Interviewer: The target is the biotin carboxyl carrier protein subunit of acetyl-CoA carboxylase from Bacteroidota: MDQLIKAMGYADKKIQAFKELKAPMPGLILEIQVSEGQDIEEGDTLLILEAMKMENVIKAPGSGKVKRILLEKGAKVDKNEVIIEMA

The starting binder is an antibody Fv, numbered sequentially along each chain: VH: EVKLVESGGGLVKPGGSLKLSCAASGFTLSDYKMSWVRQTADKRLEWVASIFTSGSEYYSGSVKGRFTISRDIARNILYLQMSSLRSEDTAMYYCARTEGRPSDLGYWGQGTLVTVSA VL: DVVVTQTPLSLPVSLGDQASISCRSSQSLLDYFGTNDLEWYLQKPGQSPKLLIYKASDRYSGVPDRFSGSGSGTDFTLKISRVEAEDLGVYYCFQDMHLPFTFGGGTKLEIK

A model of the two together, with the target as the first chain:
Amino acid sequence: MDQLIKAMGYADKKIQAFKELKAPMPGLILEIQVSEGQDIEEGDTLLILEAMKMENVIKAPGSGKVKRILLEKGAKVDKNEVIIEMA
Amino acid sequence: EVKLVESGGGLVKPGGSLKLSCAASGFTLSDYKMSWVRQTADKRLEWVASIFTSGSEYYSGSVKGRFTISRDIARNILYLQMSSLRSEDTAMYYCARTEGRPSDLGYWGQGTLVTVSA
Amino acid sequence: DVVVTQTPLSLPVSLGDQASISCRSSQSLLDYFGTNDLEWYLQKPGQSPKLLIYKASDRYSGVPDRFSGSGSGTDFTLKISRVEAEDLGVYYCFQDMHLPFTFGGGTKLEIK
């Protein structure tokens, strides 16, 4: 029950404006798969992050347009560092 | 209408090379992550390789160093160059478009058969 | 590599039965946004695989509501409430959260 409610809460979050992508953990940006000005939809790959010895595919939680990409391939990131801003 | 048509399969001896093609229509190839997935005779599915919209290439461990995924954007064709082929590479090879709308591997071709046999 | 394990490998049924297929992942498939990156595919004899379920529980367009997906994290289930002849074939789960991407070993749904 709690996981279902949590998943539903994340669904509500996807409906609202997606303003920023923040790094969920410290890691290394291996690739950024989108460009400034690009229209994206839920599930689109935004970037690949190497963390905890794994390559993690980071996907869009909703739709929007990429405003700015603040970091590049090869950048080290800390938890909560903003990587991508949305318009 | 999204359509994917694989070609280039055939019989090849171990150590040989083969280049598979996937002709795409109904969408621009470079706008989507594209993948090769193979199916062996025992019906197991194995992800082989993907080329992301950025052009970045990723491979399964079983083919890394021997296979190369690439694309010709002008002709809207996805390729898989296979080298140092082994009997274990015998499979039906599918081209698939991944997507974000609504999910991954939503569109598949019909496959092309590769047989590696002495 | 993330290992995805399906059970059972073969599932004989009578038409109209409920069927249940399990998929377990060696790593969590729950992403940062609370979405499970797990899909289910059906391959009917002589055809390419077709997408049934994405995000663990969302039905792809045109998929009948007798198919339902559930689970989160590492444990996932596909259920078919009343098996029809067109549902026969091999079912696969697939994870695309962690590279390299990996499929389950497949579950053959067949008539007793």

Where do they meet?

Designer: Every structure and binding outcome here is computed, not measured. CDR-L3 pairs its backbone with the target strand at E55 and V57, and CDR-L1 covers target L21, P24 and P61. CDR-H2 lies over target E31, Q33, T45 and I48, while CDR-H3 faces the acidic E41 to D44 loop. VH D104 and VL D96 form salt bridges with target K59. Each step modifies the parent, the best design so far.

Interviewer: Would you keep VH S56N + VL F33W or drop it?

Designer: Drop it; predicted binding suffers. In the parent, VH S56 hydrogen-bonds to target E31, and VL F33 rests on target L21 and P61. Both replacements are bigger and might crowd their neighbours, but the variant has no reliable pose, and I can't separate their effects.

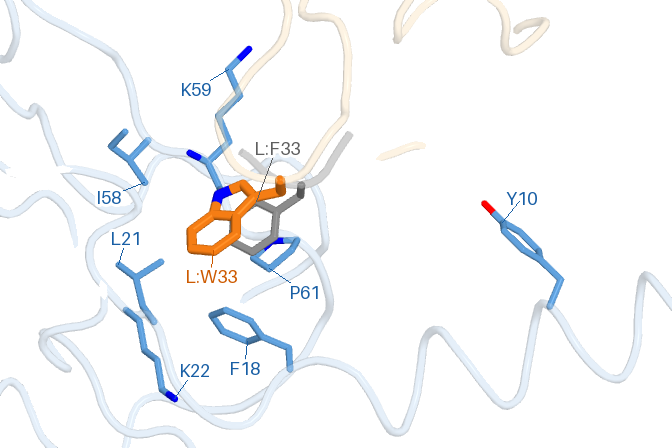
VL F33W near target L21 and P61, with the old side chain gray, the new one orange and target residues blue. Throughout, dashed lines are the polar contacts of just the one model drawn; only those that persist from model to model count as bonds in the text.

Interviewer: Which way does affinity move with VL F33E?

Designer: Downward, in the prediction. The new pose is uncertain, but the phenylalanine covers nonpolar target L21 and P61. Glutamate probably suits that patch poorly, since burying a charge is costly.

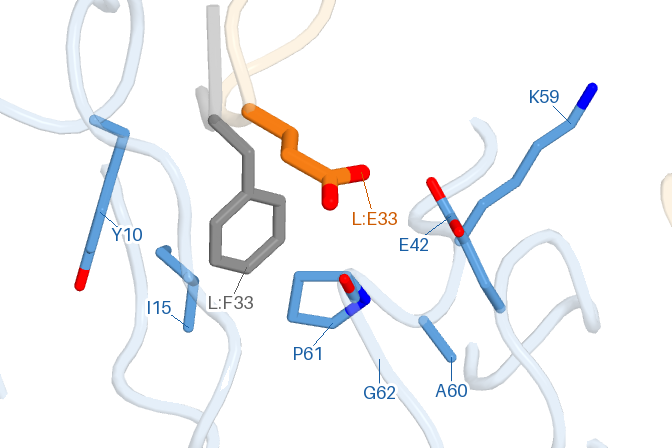
VL F33E near target K59, A60 and P61.

Interviewer: Does VH S54L + VH R101L bring stronger binding?

Designer: No; predicted binding roughly matches the parent's, so the parent stays. VH L54 trades the serine's hydrogen bonds to target Q33 for packing against Q33 and V34. VH L101 gives up salt bridges to target E41 and D44 and leans on E42. VH S56 also gains a hydrogen bond to Q33, so gains and losses may cancel.

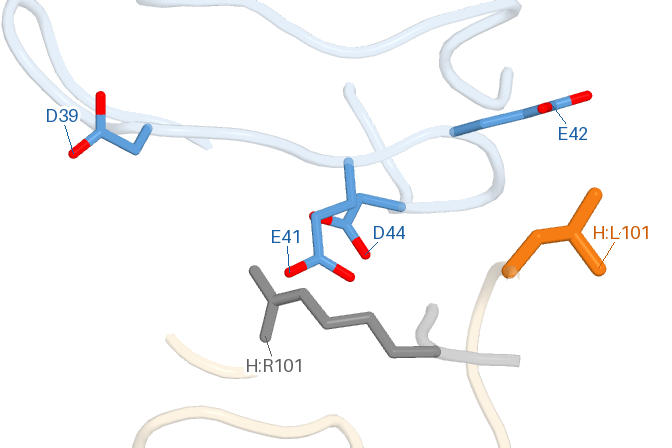
VH R101L beside target E41, E42 and D44.

Interviewer: How does VL H98Q + VL L99V alter the interaction?

Designer: The modelled interaction is diminished. VL H98 ordinarily touches target M54 and hydrogen-bonds to N56, while VL L99 sits against target I48, E55 and V57. The pair removes a ring and shortens a hydrophobic side chain. Either could matter, and the variant can't be placed with confidence.

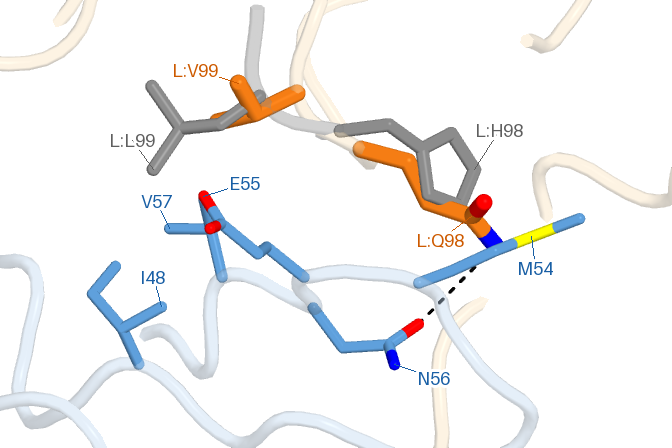
VL H98Q + VL L99V beside target I48 and the stretch from M54 to V57.

Interviewer: True or false: VH F52L + VL K55L would favor binding.

Designer: False; it is predicted to disfavor binding. The parent's VH F52 covers target Q33, T45 and I48. VL K55 forms a salt bridge with target E42, though it is also near the like-charged K14. Leucines remove both ring and charge, but with no dependable pose I can't apportion the loss.

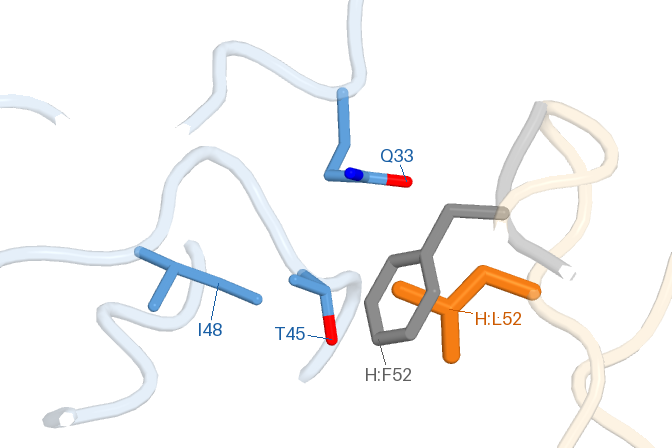
VH F52L near target Q33, T45 and I48.

Interviewer: Up, down or flat: binding after VH S56P?

Designer: About flat, as computed, and it isn't carried forward. Proline loses the hydrogen bond to target E31 but nestles against E31 and Q33. Elsewhere, VL D96 gains a backbone hydrogen bond to target K59, and VH R101 loses its salt bridge to E41. The serine's hydroxyl looks dispensable.

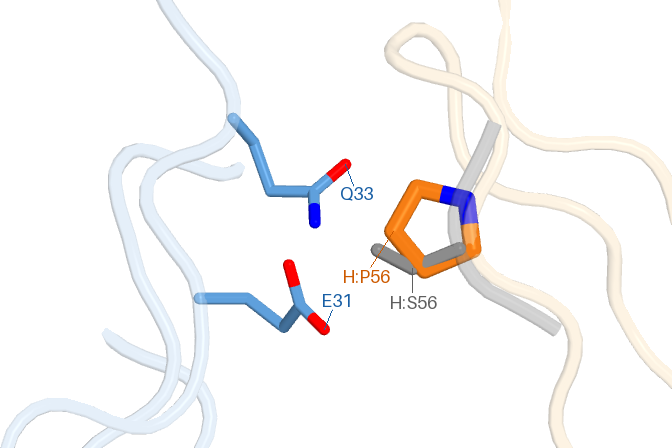
VH S56P beside target E31 and Q33.

Interviewer: Would you keep VL L99V on its own?

Designer: Drop it; binding is expected to suffer, so this substitution is harmful even without VL H98Q. The leucine reaches target I48 and V57 while its backbone hydrogen-bonds to E55. Valine is shorter and branches nearer the backbone, so it may fill that space poorly, though its pose is unresolved.

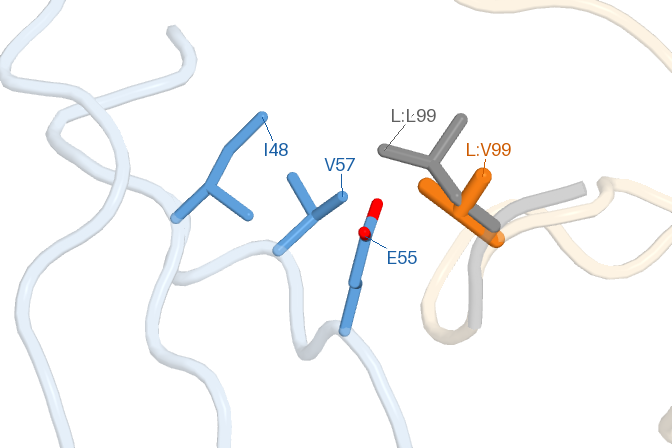
VL L99V near target I48, E55 and V57.

Interviewer: Where does affinity go with VH G100R + VH R101Y?

Designer: Downward, by prediction. VH G100 only grazes target E42, G43 and D44, while VH R101 bridges to E41 and D44. Shifting the positive charge along by a residue may sound harmless, but it also adds bulk where there was glycine. No trustworthy pose emerges to show which substitution matters.

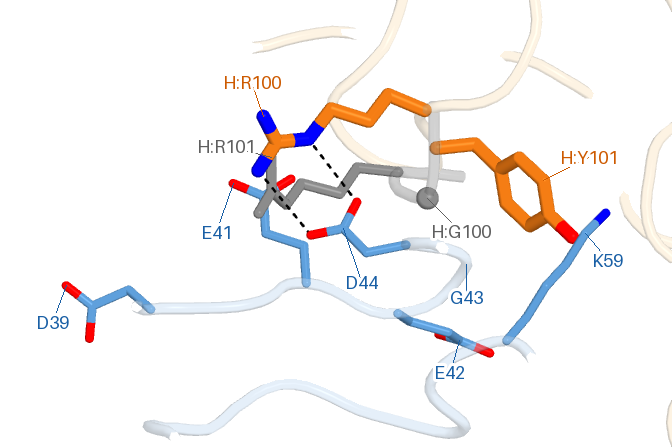
VH G100R + VH R101Y beside the target loop from E41 to D44.

Interviewer: Does VL K55Q + VL L99F strengthen binding?

Designer: No, predicted binding weakens. Glutamine can't form the lysine's salt bridge to target E42, and phenylalanine brings a broad ring to where leucine fits against I48 and V57. Either may be responsible, and the modelled complex is too uncertain to say.

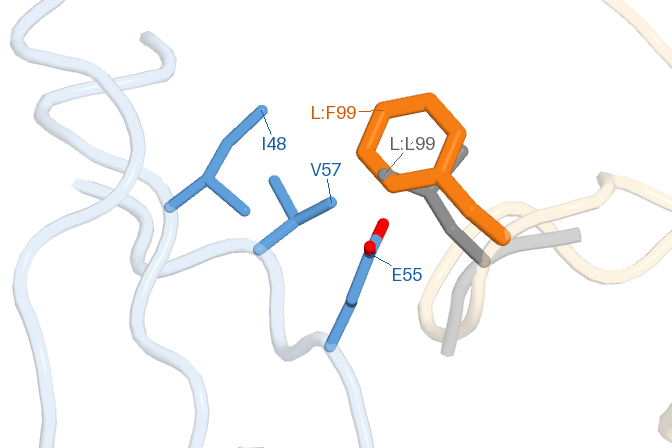
VL L99F near target I48, E55 and V57.

Interviewer: What does VL Y32M + VL H98Y do to the interaction?

Designer: The predicted interaction is greatly enhanced, and this becomes the parent. VL Y32 touches only target P24, whereas the flexible methionine reaches L21, P24 and I58. VL Y98 lies across target M54 and N56, replacing the histidine's hydrogen bond to N56 with packing. VH S56 loses its packing on E31. Broader nonpolar coverage plausibly explains the gain, but neither substitution can claim it alone.

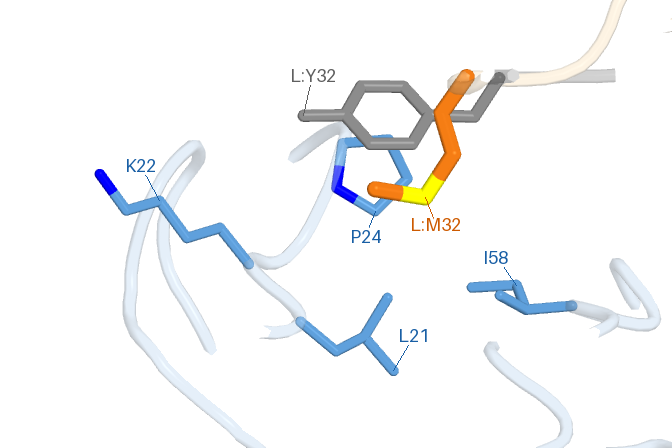
VL Y32M beside target L21, P24 and I58.

Interviewer: True or false: relative to this parent, VH Y58V would favor binding.

Designer: False; the prediction strongly disfavors it. The tyrosine rests on target I48, which valine hardly reaches. I infer that being hydrophobic isn't enough here, and that the side chain also needs length.

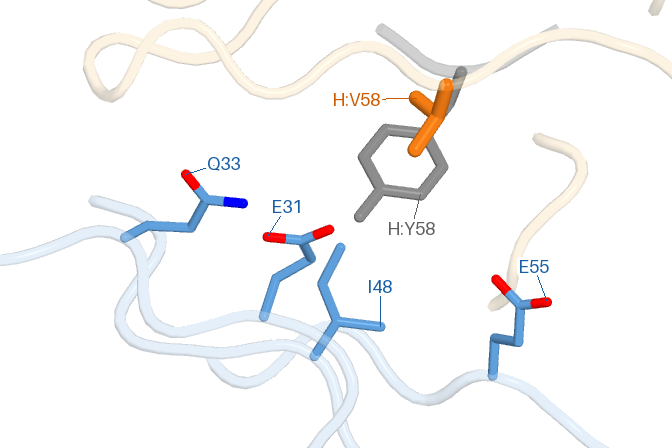
VH Y58V near target Q33 and I48.

Interviewer: Up, down or flat after VH G100H?

Designer: Down, as modelled. The glycine makes no persistent target contact, while histidine touches target E41 and hydrogen-bonds to D44. VL D37 also gains a salt bridge to K59. Those additions don't explain a loss. Perhaps the loop needs glycine's flexibility, which would also fit the earlier variant containing VH G100R.

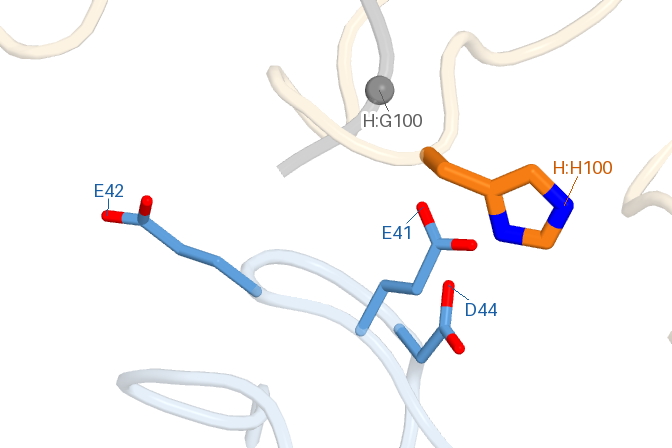
VH G100H beside target E41, E42 and D44.

Interviewer: Keep or drop VH F52S?

Designer: Either way; predicted binding hardly shifts, and the parent stands. The ring's packing on target Q33 and T45 shrinks to a faint touch on Q33, and VH S54 loses its hydrogen bond there. However, VH K33 now hydrogen-bonds to target T45, VH Y58 hydrogen-bonds to Q33, and VH R101 packs against D44. The neighbours seem to compensate.

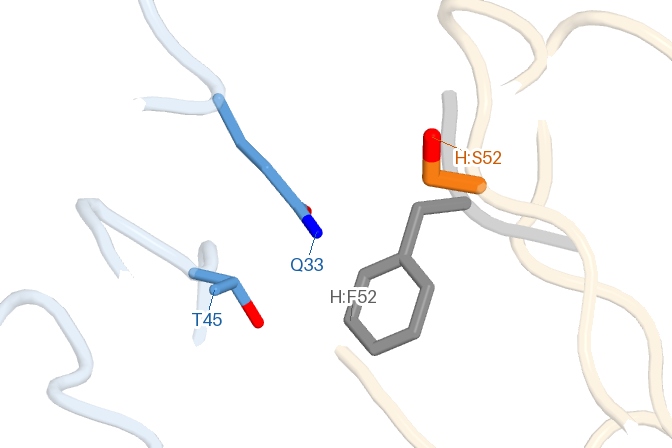
VH F52S near target Q33 and T45.

Interviewer: Which way does affinity move with VL F33V + VL Y98E?

Designer: Sharply downward, in the prediction. The pair removes the ring on target L21 and P61 along with the ring on M54 and N56. Lost packing is a reasonable guess, but no convincing pose appears, and the effects can't be separated.

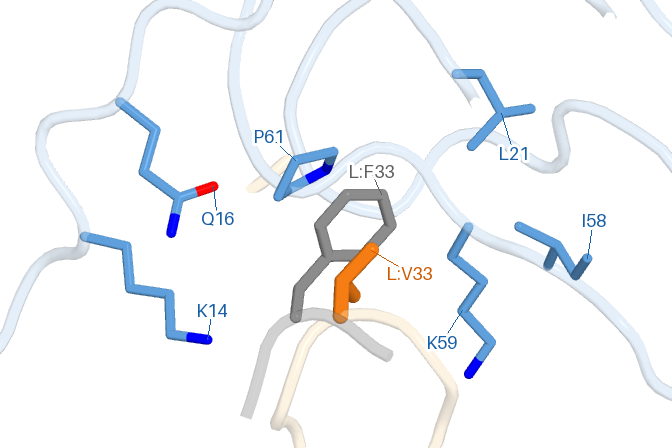
VL F33V, with the variant laid onto the parent's pose, near target L21, I58 and P61.

Interviewer: Does VH Y58L bring stronger binding?

Designer: No, computed binding weakens, though less than with valine. Leucine keeps the contact with target I48. VH S56 switches its hydrogen bond from target E31 to Q33, and VL D37 gains a salt bridge to K59. The order of tyrosine, leucine, then valine suggests that reach helps and that the ring or its hydroxyl adds something more.

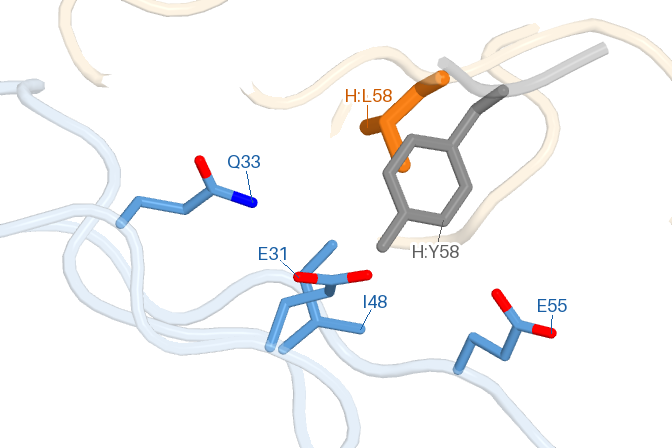
VH Y58L near target E31, Q33 and I48.

Interviewer: How does VL Y98S alter the interaction?

Designer: The predicted interaction is greatly diminished. Serine hydrogen-bonds to target N56 but gives up the tyrosine's packing on M54 and N56. Added packing by VH S56 on E31 and VH R101 on D44 doesn't make up for it. This single substitution suggests that covering the surface matters more here than a hydrogen bond does.

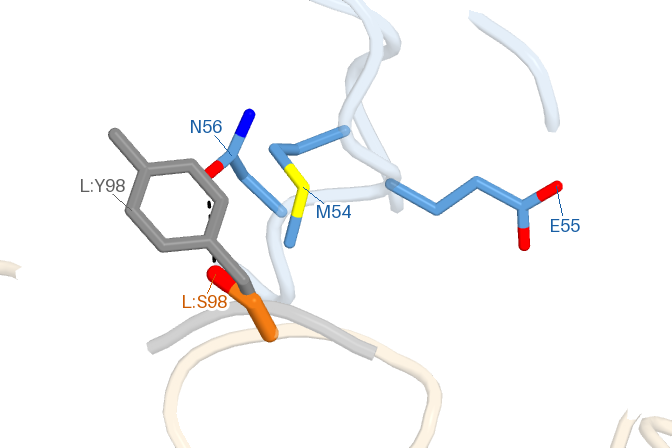
VL Y98S beside target M54, E55 and N56.

Interviewer: True or false: VH F52L + VH R101Y would favor binding.

Designer: False; it is expected to disfavor binding. VH L52 keeps contact with target Q33 but loses T45. VH Y101 exchanges the salt bridge to target E41 for packing on E42 and G43 and a backbone hydrogen bond to E42. Earlier variants lose the ring or the charge with little effect, so neither loss is a sufficient explanation.

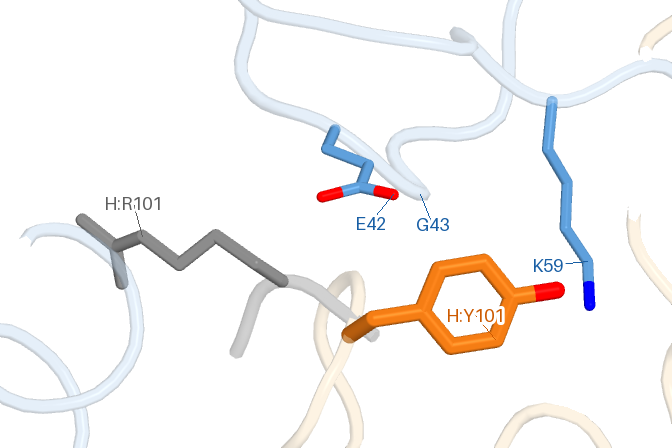
VH R101Y near target E42, G43 and K59, with the parent laid onto the new pose.

Interviewer: Up, down or flat after VH T98I?

Designer: Up, in the prediction, and it is carried forward. Neither threonine nor isoleucine makes steady contact with the target from this CDR-H3 position. Elsewhere, VH K33 gains a hydrogen bond to target T45, VH S56 and VH Y58 gain hydrogen bonds to Q33, and VL L99 loses its packing on I48. The effect is presumably indirect, perhaps through how the loops settle.

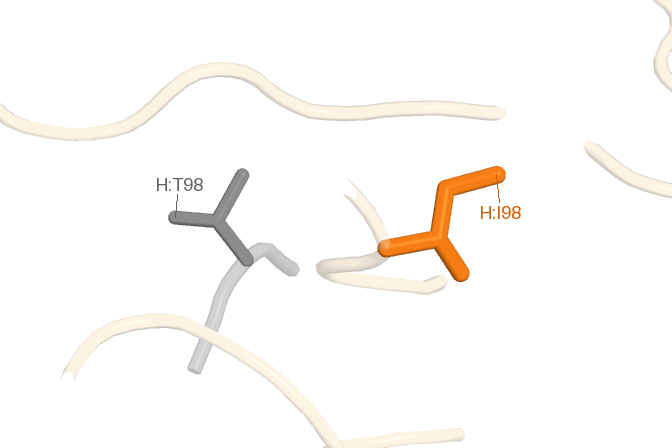
VH T98I, with the parent laid onto the new pose and no target residue close enough to draw.

Interviewer: Which design comes out best overall?

Designer: The one carrying VH T98I + VL Y32M + VL H98Y. Its predicted binding is far better than the starting design's, and its interface is modelled with confidence. Its sequence is: VH: EVKLVESGGGLVKPGGSLKLSCAASGFTLSDYKMSWVRQTADKRLEWVASIFTSGSEYYSGSVKGRFTISRDIARNILYLQMSSLRSEDTAMYYCARIEGRPSDLGYWGQGTLVTVSA VL: DVVVTQTPLSLPVSLGDQASISCRSSQSLLDMFGTNDLEWYLQKPGQSPKLLIYKASDRYSGVPDRFSGSGSGTDFTLKISRVEAEDLGVYYCFQDMYLPFTFGGGTKLEIK

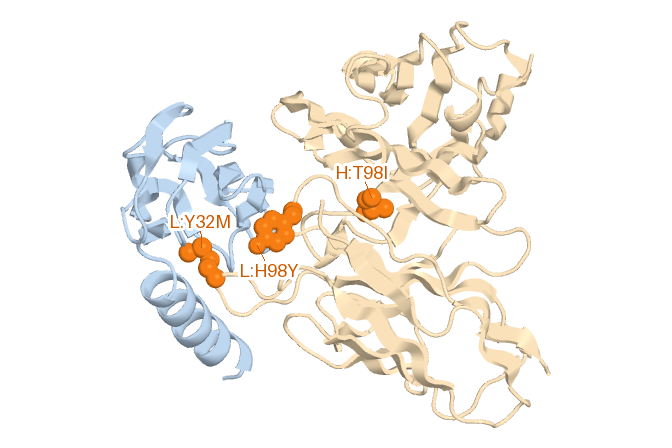
The whole final complex, with the target pale blue, the binder pale orange and side chains that differ from the start as orange spheres.

Interviewer: So what does this target want from a binder?

Designer: The predictions favor well-fitted nonpolar and aromatic coverage. The clearest cases are tyrosine at VL 98, over target M54 and N56, and tyrosine at VH 58, against I48 and Q33. They also favor phenylalanine at VL 33, on target F18, L21 and P61, and leucine at VL 99, on V57. Methionine at VL 32 reaches target L21, P24 and I58, though its benefit is seen only together with VL H98Y.

Around that core, the favored design pairs the backbones of VL M97 and L99 with target V57 and E55. Its charges are complementary, with VL D37 and D96 at target K59, and VH R101 and VL K55 at the acidic loop. Behind the interface, isoleucine is preferred to threonine at VH 98. VH 52, 54, 56 and 101 tolerate some substitutions, without a predicted gain.

The predictions argue against shrinking either tyrosine, shortening VL L99, putting an acid at VL 33 or adding bulk at VH G100. An extra hydrogen bond or salt bridge doesn't by itself mean better predicted binding.